# A nanobody meets a Nitrobacter DUF3489 protein

Let's begin with an arginine near the end of a helix. Its tip is charged and can donate hydrogen bonds, while its long stem offers a surface to lean against. It belongs to our target, a DUF3489 domain-containing protein from an unclassified Nitrobacter.

Here is the target: MVRASAEANKRANKQTKLLDLLRRPAGATIATLVEVSGWQQHSVRGFLAGVVRKRLGLELVSSLEADQRIYRIVAAKQA

And here is our starting nanobody: EVQLVESGGGLVQAGGSLRLSCVASGIIPSTNAQAWYRQPPGNERDWVATIDKETPYYADSVKGRFTVSRDNAKNTLYLQMNSLEPEDTATYYCWDLYSNIWGQGTLVTVSS

Structure prediction before any mutation:
């Protein structure tokens, strides 16, 4: 009956890795986030909307670069 | 199991300061993200600040007045609140990405 805690820890570790990718200047595509997490695309998109934008309050933007949609977290401070 | 306990709330006059603490009872990775939220009376919870690794992020309404920090050795998240305004009156909650749980909250009341 502790299986939920172990699975929650694995999910949280994957979430942390995705955040690392998103805050890099290079950002990440959905495909990269899927590969790193092992989640389906709809779960990755749910994480971006539900956790990154809503729960953490971070500004997530995307841009089209070399025919790929790149997602990245924008720092709250503006110079 | 992981539990989050907020403390440090109370009654303060406008212009005053408070420091909130959120102590985690379980092991949390140092790369984890944690956030402070607040729920004004009769309203929804609003995001206040996030610390992701060592980088803080703030809602526009609190920038320059609030500082989020974390002591990973103590599993404690802090929120230093300065120049408090009546609009800051709320129950303040911490949230932890790794455990995906909320604390019970600590009430902050700012009187004019």
């Amino acid at each position: 009956m502790v299986r939920a805690s172990a699975e929650a820890n694995k999910r949280a570790n994957k979430q942390t890795k995705l955040l690392d990718l998103l805050r890099r200047p290079a950002g990440a595509t959905i495909a990269t986030l899927v590969e790193v997490s092992g989640w389906q695309q709809h779960s990755v998109r749910g994480f971006l909307a539900g956790v990154v934008r809503k729960r953490l309050g971070l500004e997530l933007v995307s841009s089209l670069e070399a025919d790929q949609r790149i997602y990245r977290i924008v720092a709250a401070k503006q110079a | 199991e992981v539990q989050l306990v907020e403390s440090g709330g109370g009654l303060v006059q406008a212009g005053g300061s408070l420091r909130l603490s959120c102590v985690a009872s379980g092991i949390i990775p140092s790369t984890n993200a944690q956030a402070w939220y607040r729920q004004p009376p009769g309203n929804e919870r609003d995001w206040v600040a996030t610390i992701d690794k060592e980088t803080p992020y703030y809602a526009d309404s609190v920038k320059g007045r609030f500082t989020v920090s974390r002591d990973n050795a103590k599993n404690t998240l802090y929120l230093q609140m300065n120049s408090l305004e009546p609009e800051d009156t709320a129950t303040y909650y911490c949230w932890d990405l790794y455990s995906n749980i909320w604390g019970q909250g600590t009430l902050v009341t700012v009187s004019s």

That arginine is target R55. We number sequentially along each chain, without an antibody numbering scheme. Every structure and outcome you will meet is computed, and none is measured. The starting design has no reliably predicted position on the target, so we begin with no contacts to trust.

## Round 1: K53F and Y98D

We put phenylalanine in place of a CDR2 lysine, and aspartate in place of a CDR3 tyrosine. Predicted binding trails that of the starting design. Together the substitutions make the binder more negative, but without a dependable pose we cannot trace the loss to a contact.

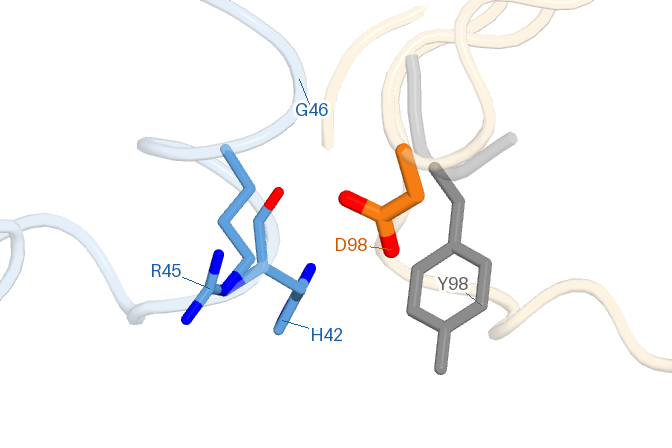
Y98D is shown near target H42, R45 and G46, with the old binder laid onto the new pose, the old side chain gray, the new one orange and target residues blue. Each close-up shows one of several predicted models, with close polar atoms joined by dashes; the text follows the consensus of the predictions, so the two can differ.

## Round 2: Y57R and Y98T

Given Y57R in CDR2 and Y98T in CDR3, the model expects diminished binding. Both remove an aromatic ring, which might cost useful surface. The pose is uncertain, though, and we cannot separate their effects.

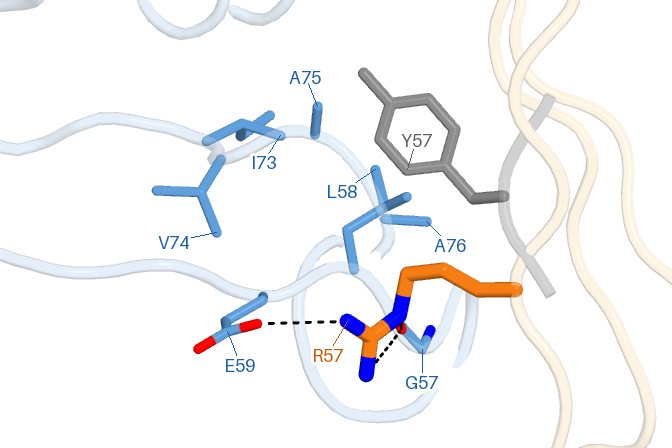
Y57R is shown with target G57, L58, E59 and I73 through A76.

## Round 3: T50S and Y57E

With T50S and Y57E, both in CDR2, the variant is expected to fall short of the best design so far. One trims a methyl group, and the other trades a ring for an acid. No trustworthy contacts tell us which matters.

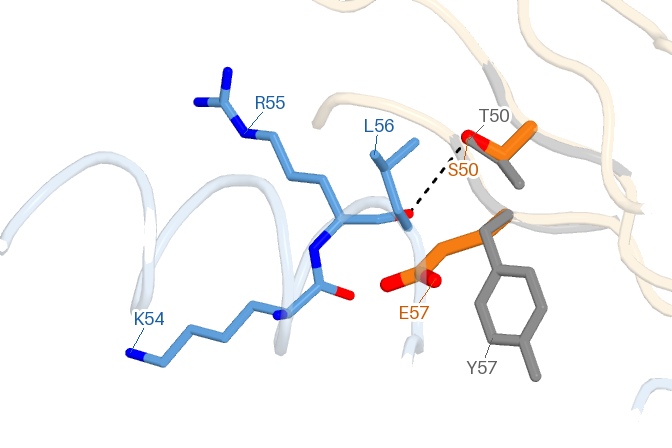
T50S and Y57E appear with target K54, R55 and L56, the old binder overlaid on the new pose.

## Round 4: Y98D

On its own, Y98D likely disfavors complex formation. So this CDR3 aspartate is enough to set the starting design back, although the unsettled pose leaves the reason open.

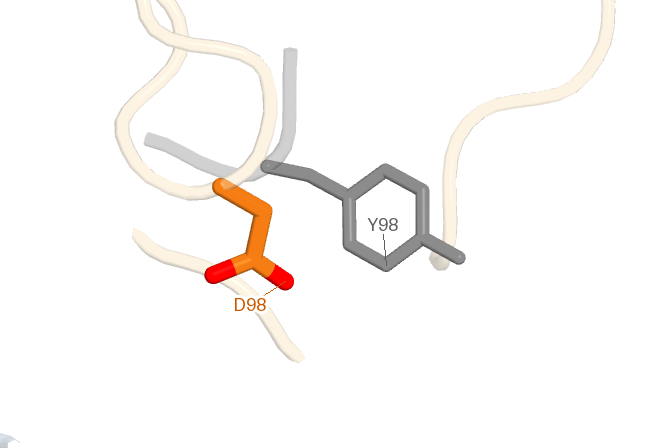
Y98D is shown with the old binder overlaid on the new pose and no target residue close enough to draw.

## Round 5: D52N

Now take D52N in CDR2, whose modelled binding lags behind the best design so far. Asparagine keeps roughly the shape of aspartate while dropping its charge. We have no reliable contacts, but simply neutralizing this position appears not to help.

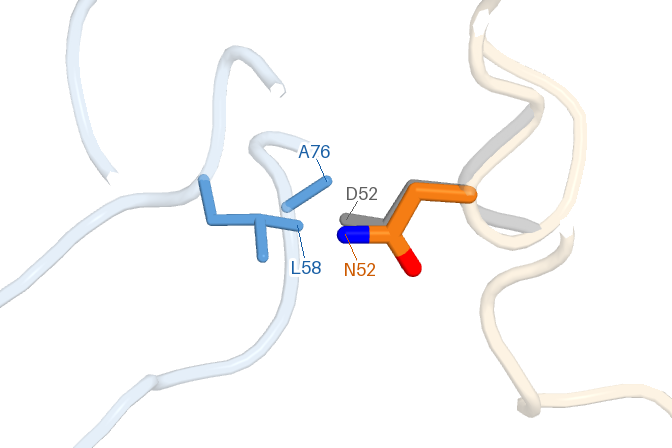
D52N appears with target L58 and A76, the old binder overlaid on the new pose.

## Round 6: Y58M and L97K

Given Y58M in CDR2 and L97K in CDR3, we get a prediction of weaker binding. A ring becomes a flexible chain, and a hydrophobic residue becomes charged. With the placement unresolved, either could be responsible.

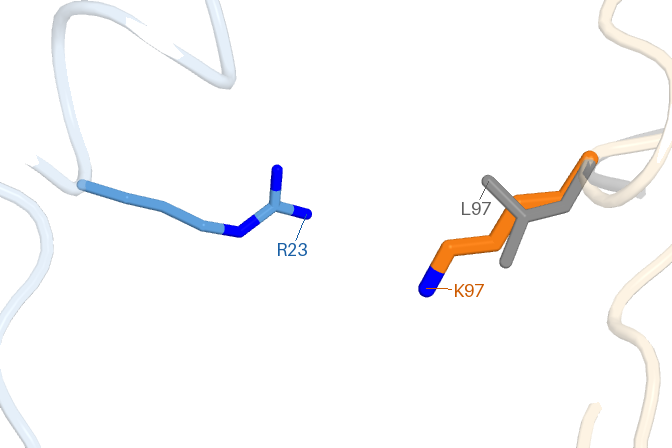
L97K appears with target R23, the old binder overlaid on the new pose.

## Round 7: K53F

With K53F alone, the variant is expected to bind about as well as the best design so far. Exchanging a charged chain for an aromatic ring is a substantial chemical change in CDR2, yet the nanobody still finds no convincing position.

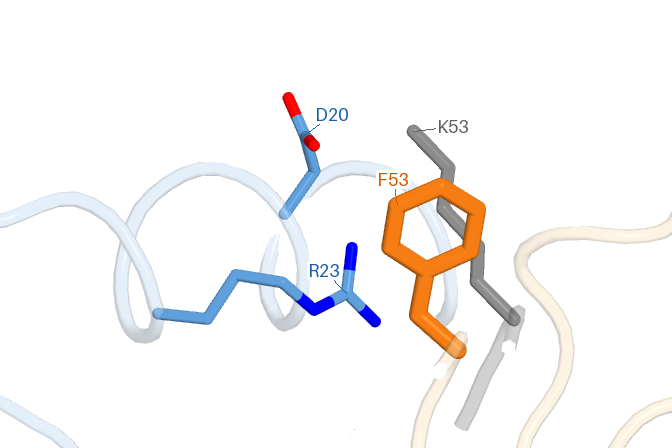
K53F is shown with target D20 and R23.

## Round 8: Y58A

Y58A likely leaves complex formation unaffected. Alanine removes the entire ring from this CDR2 position, which suggests that the tyrosine contributes little here. The pose stays too uncertain to check.

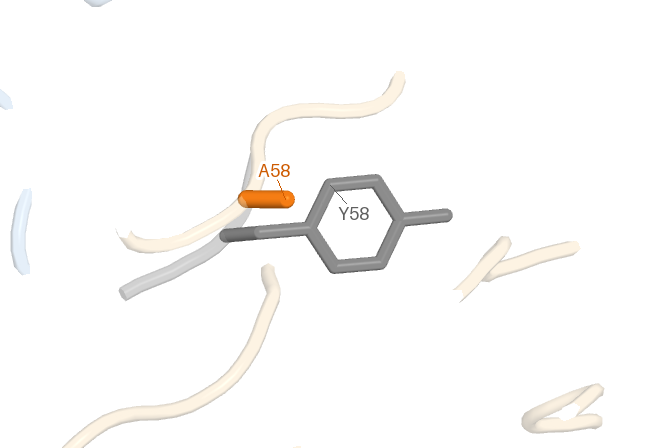
Y58A is shown with no target residue close enough to draw.

## Round 9: Y58W

Predicted binding by the Y58W variant resembles that of the best design so far, again without a dependable pose. Since shrinking and enlarging the side chain come out alike, binder position 58 seems indifferent to size in this background.

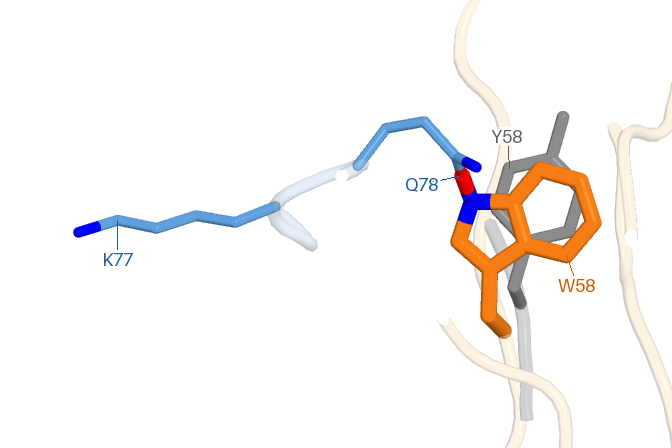
Y58W is shown with target K77 and Q78.

## Round 10: A35E

Given A35E in CDR1, the model expects poorer binding. Glutamate needs more room than alanine, along with water or a partner for its charge. Either need might go unmet, but we lack the contacts to say.

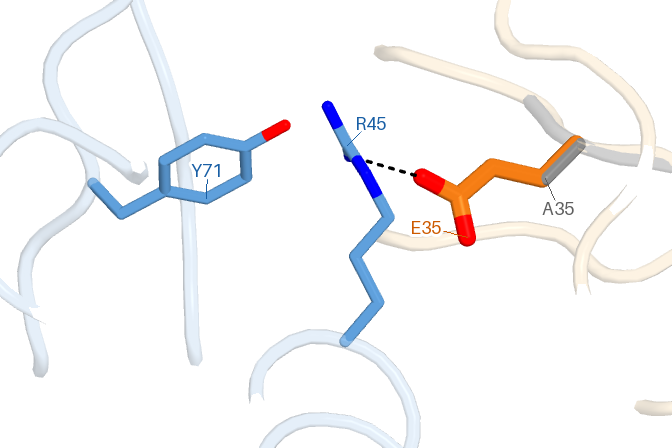
A35E appears with target R45 and Y71, the old binder overlaid on the new pose.

## Round 11: T50V

With T50V in CDR2, the variant is expected to bind less well than the best design so far. Valine is nearly threonine's shape, with a methyl where the hydroxyl was. We can infer that the hydroxyl may be useful, though neither design has a settled pose.

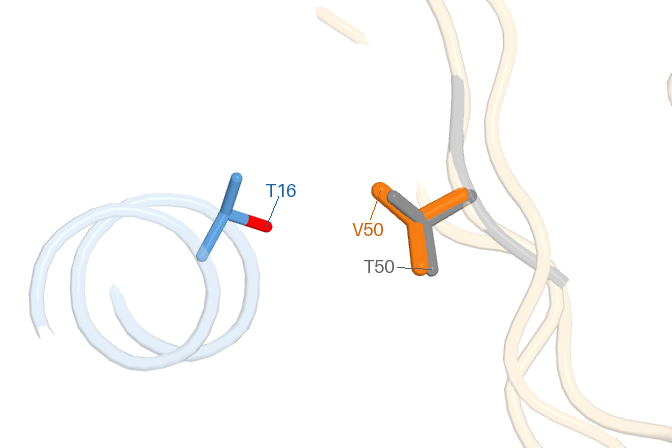
T50V appears with target T16, the old binder overlaid on the new pose.

## Round 12: W95D

W95D, in CDR3, likely works against complex formation. We give up the largest aromatic side chain for a small acid. Lost packing surface is a plausible cause, with no reliable geometry to confirm it.

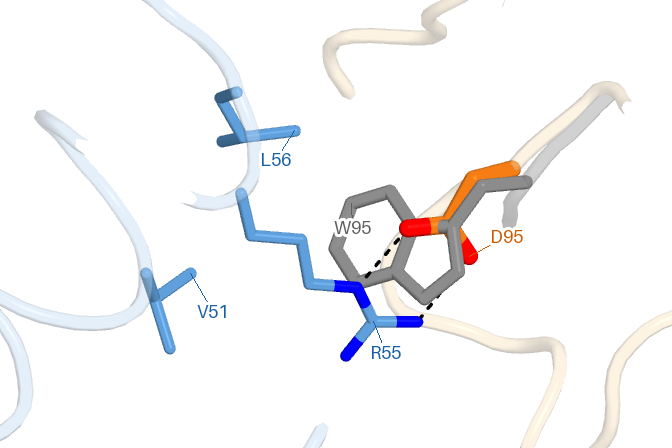
W95D is shown with target V51, R55 and L56.

## Round 13: D52E and W95E

Pair D52E in CDR2 with W95E in CDR3, and computed binding trails that of the best design so far. The pose remains uncertain. An acid again replaces the tryptophan, but the longer side chain at binder position 52 could also contribute.

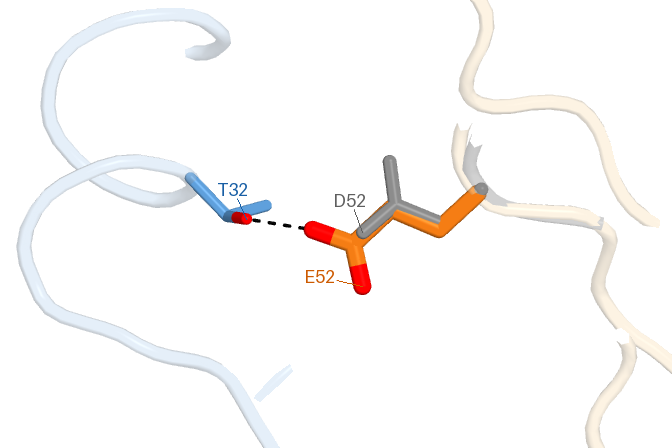
D52E appears with target T32, the old binder overlaid on the new pose.

## Round 14: Y58L and L97Y

Given Y58L in CDR2 and L97Y in CDR3, the model expects reduced binding. Leucine and tyrosine trade places, and no dependable contacts explain the result. The starting sequence remains our best design so far.

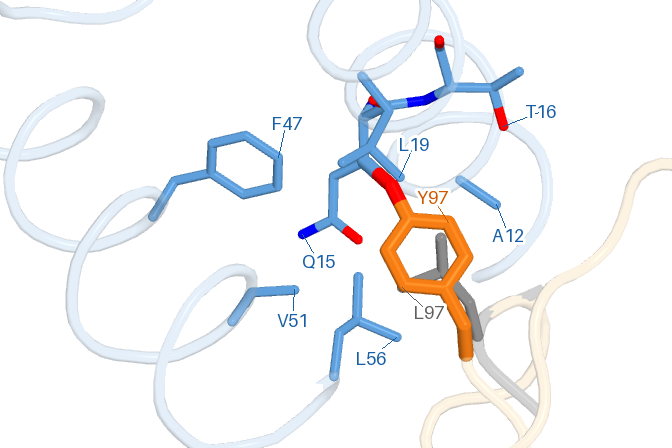
L97Y is shown with target residues including Q15, L19, F47, V51 and L56.

## Round 15: D52L and K53F

With D52L and K53F side by side in CDR2, the variant is expected to far surpass the best design so far in binding. Where we had no credible pose, we now have contacts to read. Binder L52 rests against target L19 and R23, while binder F53 lies along T16, D20 and R23 of the same helix.

Leucine against leucine is a natural hydrophobic match, and a ring can cover the carbon portions of polar side chains. Remember that K53F alone changed little, and D52N lost ground. That suggests nonpolar surface at position 52 matters beyond removing the charge. We have not seen D52L alone, however, so it may need its neighbor. We carry both forward.

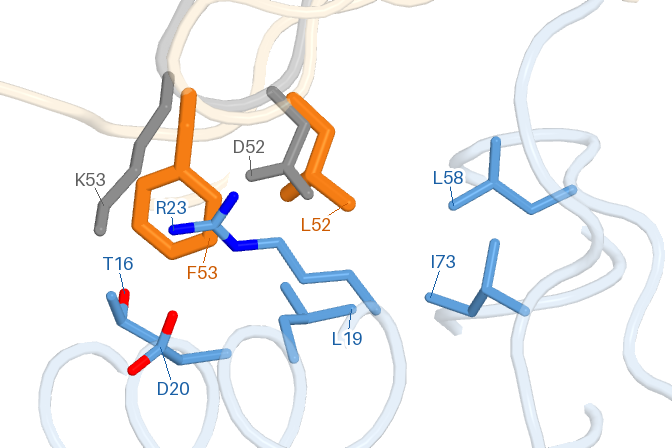
D52L and K53F are shown with target T16, L19, D20, R23, L58 and I73.

## Round 16: Y98D

Added to the design carrying L52 and F53, Y98D likely favors complex formation, and we keep it. In CDR3, the tyrosine hydrogen-bonds to target N9 and touches both N9 and A12. The aspartate retains only the contact with A12. Elsewhere, binder F53 now reaches target L19, and binder L97 reaches target V51.

Perhaps the smaller residue lets the nanobody settle against these hydrophobic side chains, outweighing the lost hydrogen bond. The same substitution hurt in round 4, so any such benefit seems to depend on the altered CDR2.

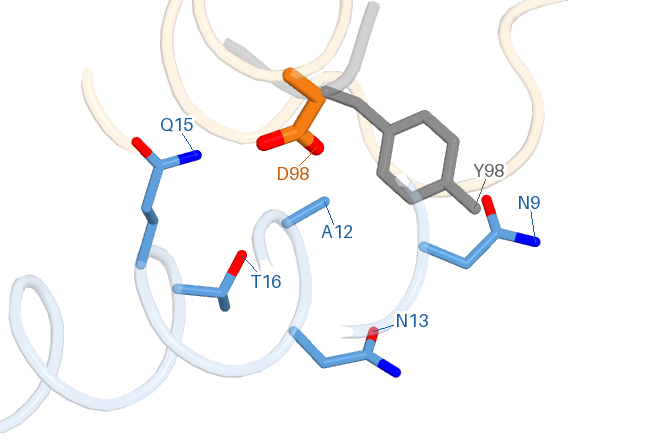
Y98D is shown with target N9, A12, N13, Q15 and T16.

## The design with D52L, K53F and Y98D

Our overall best design carries these three substitutions. Its predicted binding is far better than that of the start, with moderate confidence in the modelled interface.

Here is its sequence: EVQLVESGGGLVQAGGSLRLSCVASGIIPSTNAQAWYRQPPGNERDWVATILFETPYYADSVKGRFTVSRDNAKNTLYLQMNSLEPEDTATYYCWDLDSNIWGQGTLVTVSS

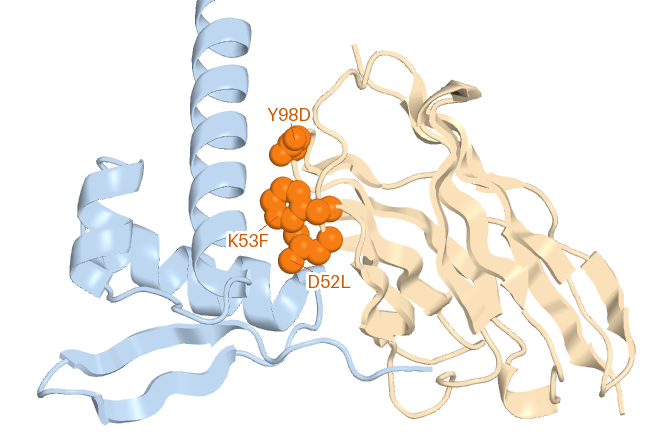
The whole complex has the target in pale blue and the binder in pale orange, with the side chains from D52L, K53F and Y98D as orange spheres.

So what does this target want? Along its helix from T16 to R23, the predictions favor a hydrophobic pair, leucine at binder position 52 and phenylalanine at 53. With that pair present, they prefer aspartate to tyrosine at 98, beside target A12, while binder L97 meets target Q15 and V51.

Now come back to our arginine, target R55. In the model, binder W95 and the framework aromatics Y37 and W102 gather around it, and binder N100 hydrogen-bonds to it. The nearby backbone takes polar partners: binder Y37 hydrogen-bonds to the main chain of target K54 and R55, and binder W47 and T50 to that of target L56. Binder A33 and W95 also touch L56, while binder Y57 covers target L58, I73 and A76.

In hindsight, these contacts may explain some earlier losses. The predictions favor keeping threonine's hydroxyl at binder position 50 and a large aromatic at 95. They support Y57 and L97 more tentatively, since those change only alongside other residues, and they leave latitude at 58. They argue against an acid at 35 or 95, valine at 50 and asparagine at 52, and they favor aspartate at 98 only once the hydrophobic CDR2 pair is in place.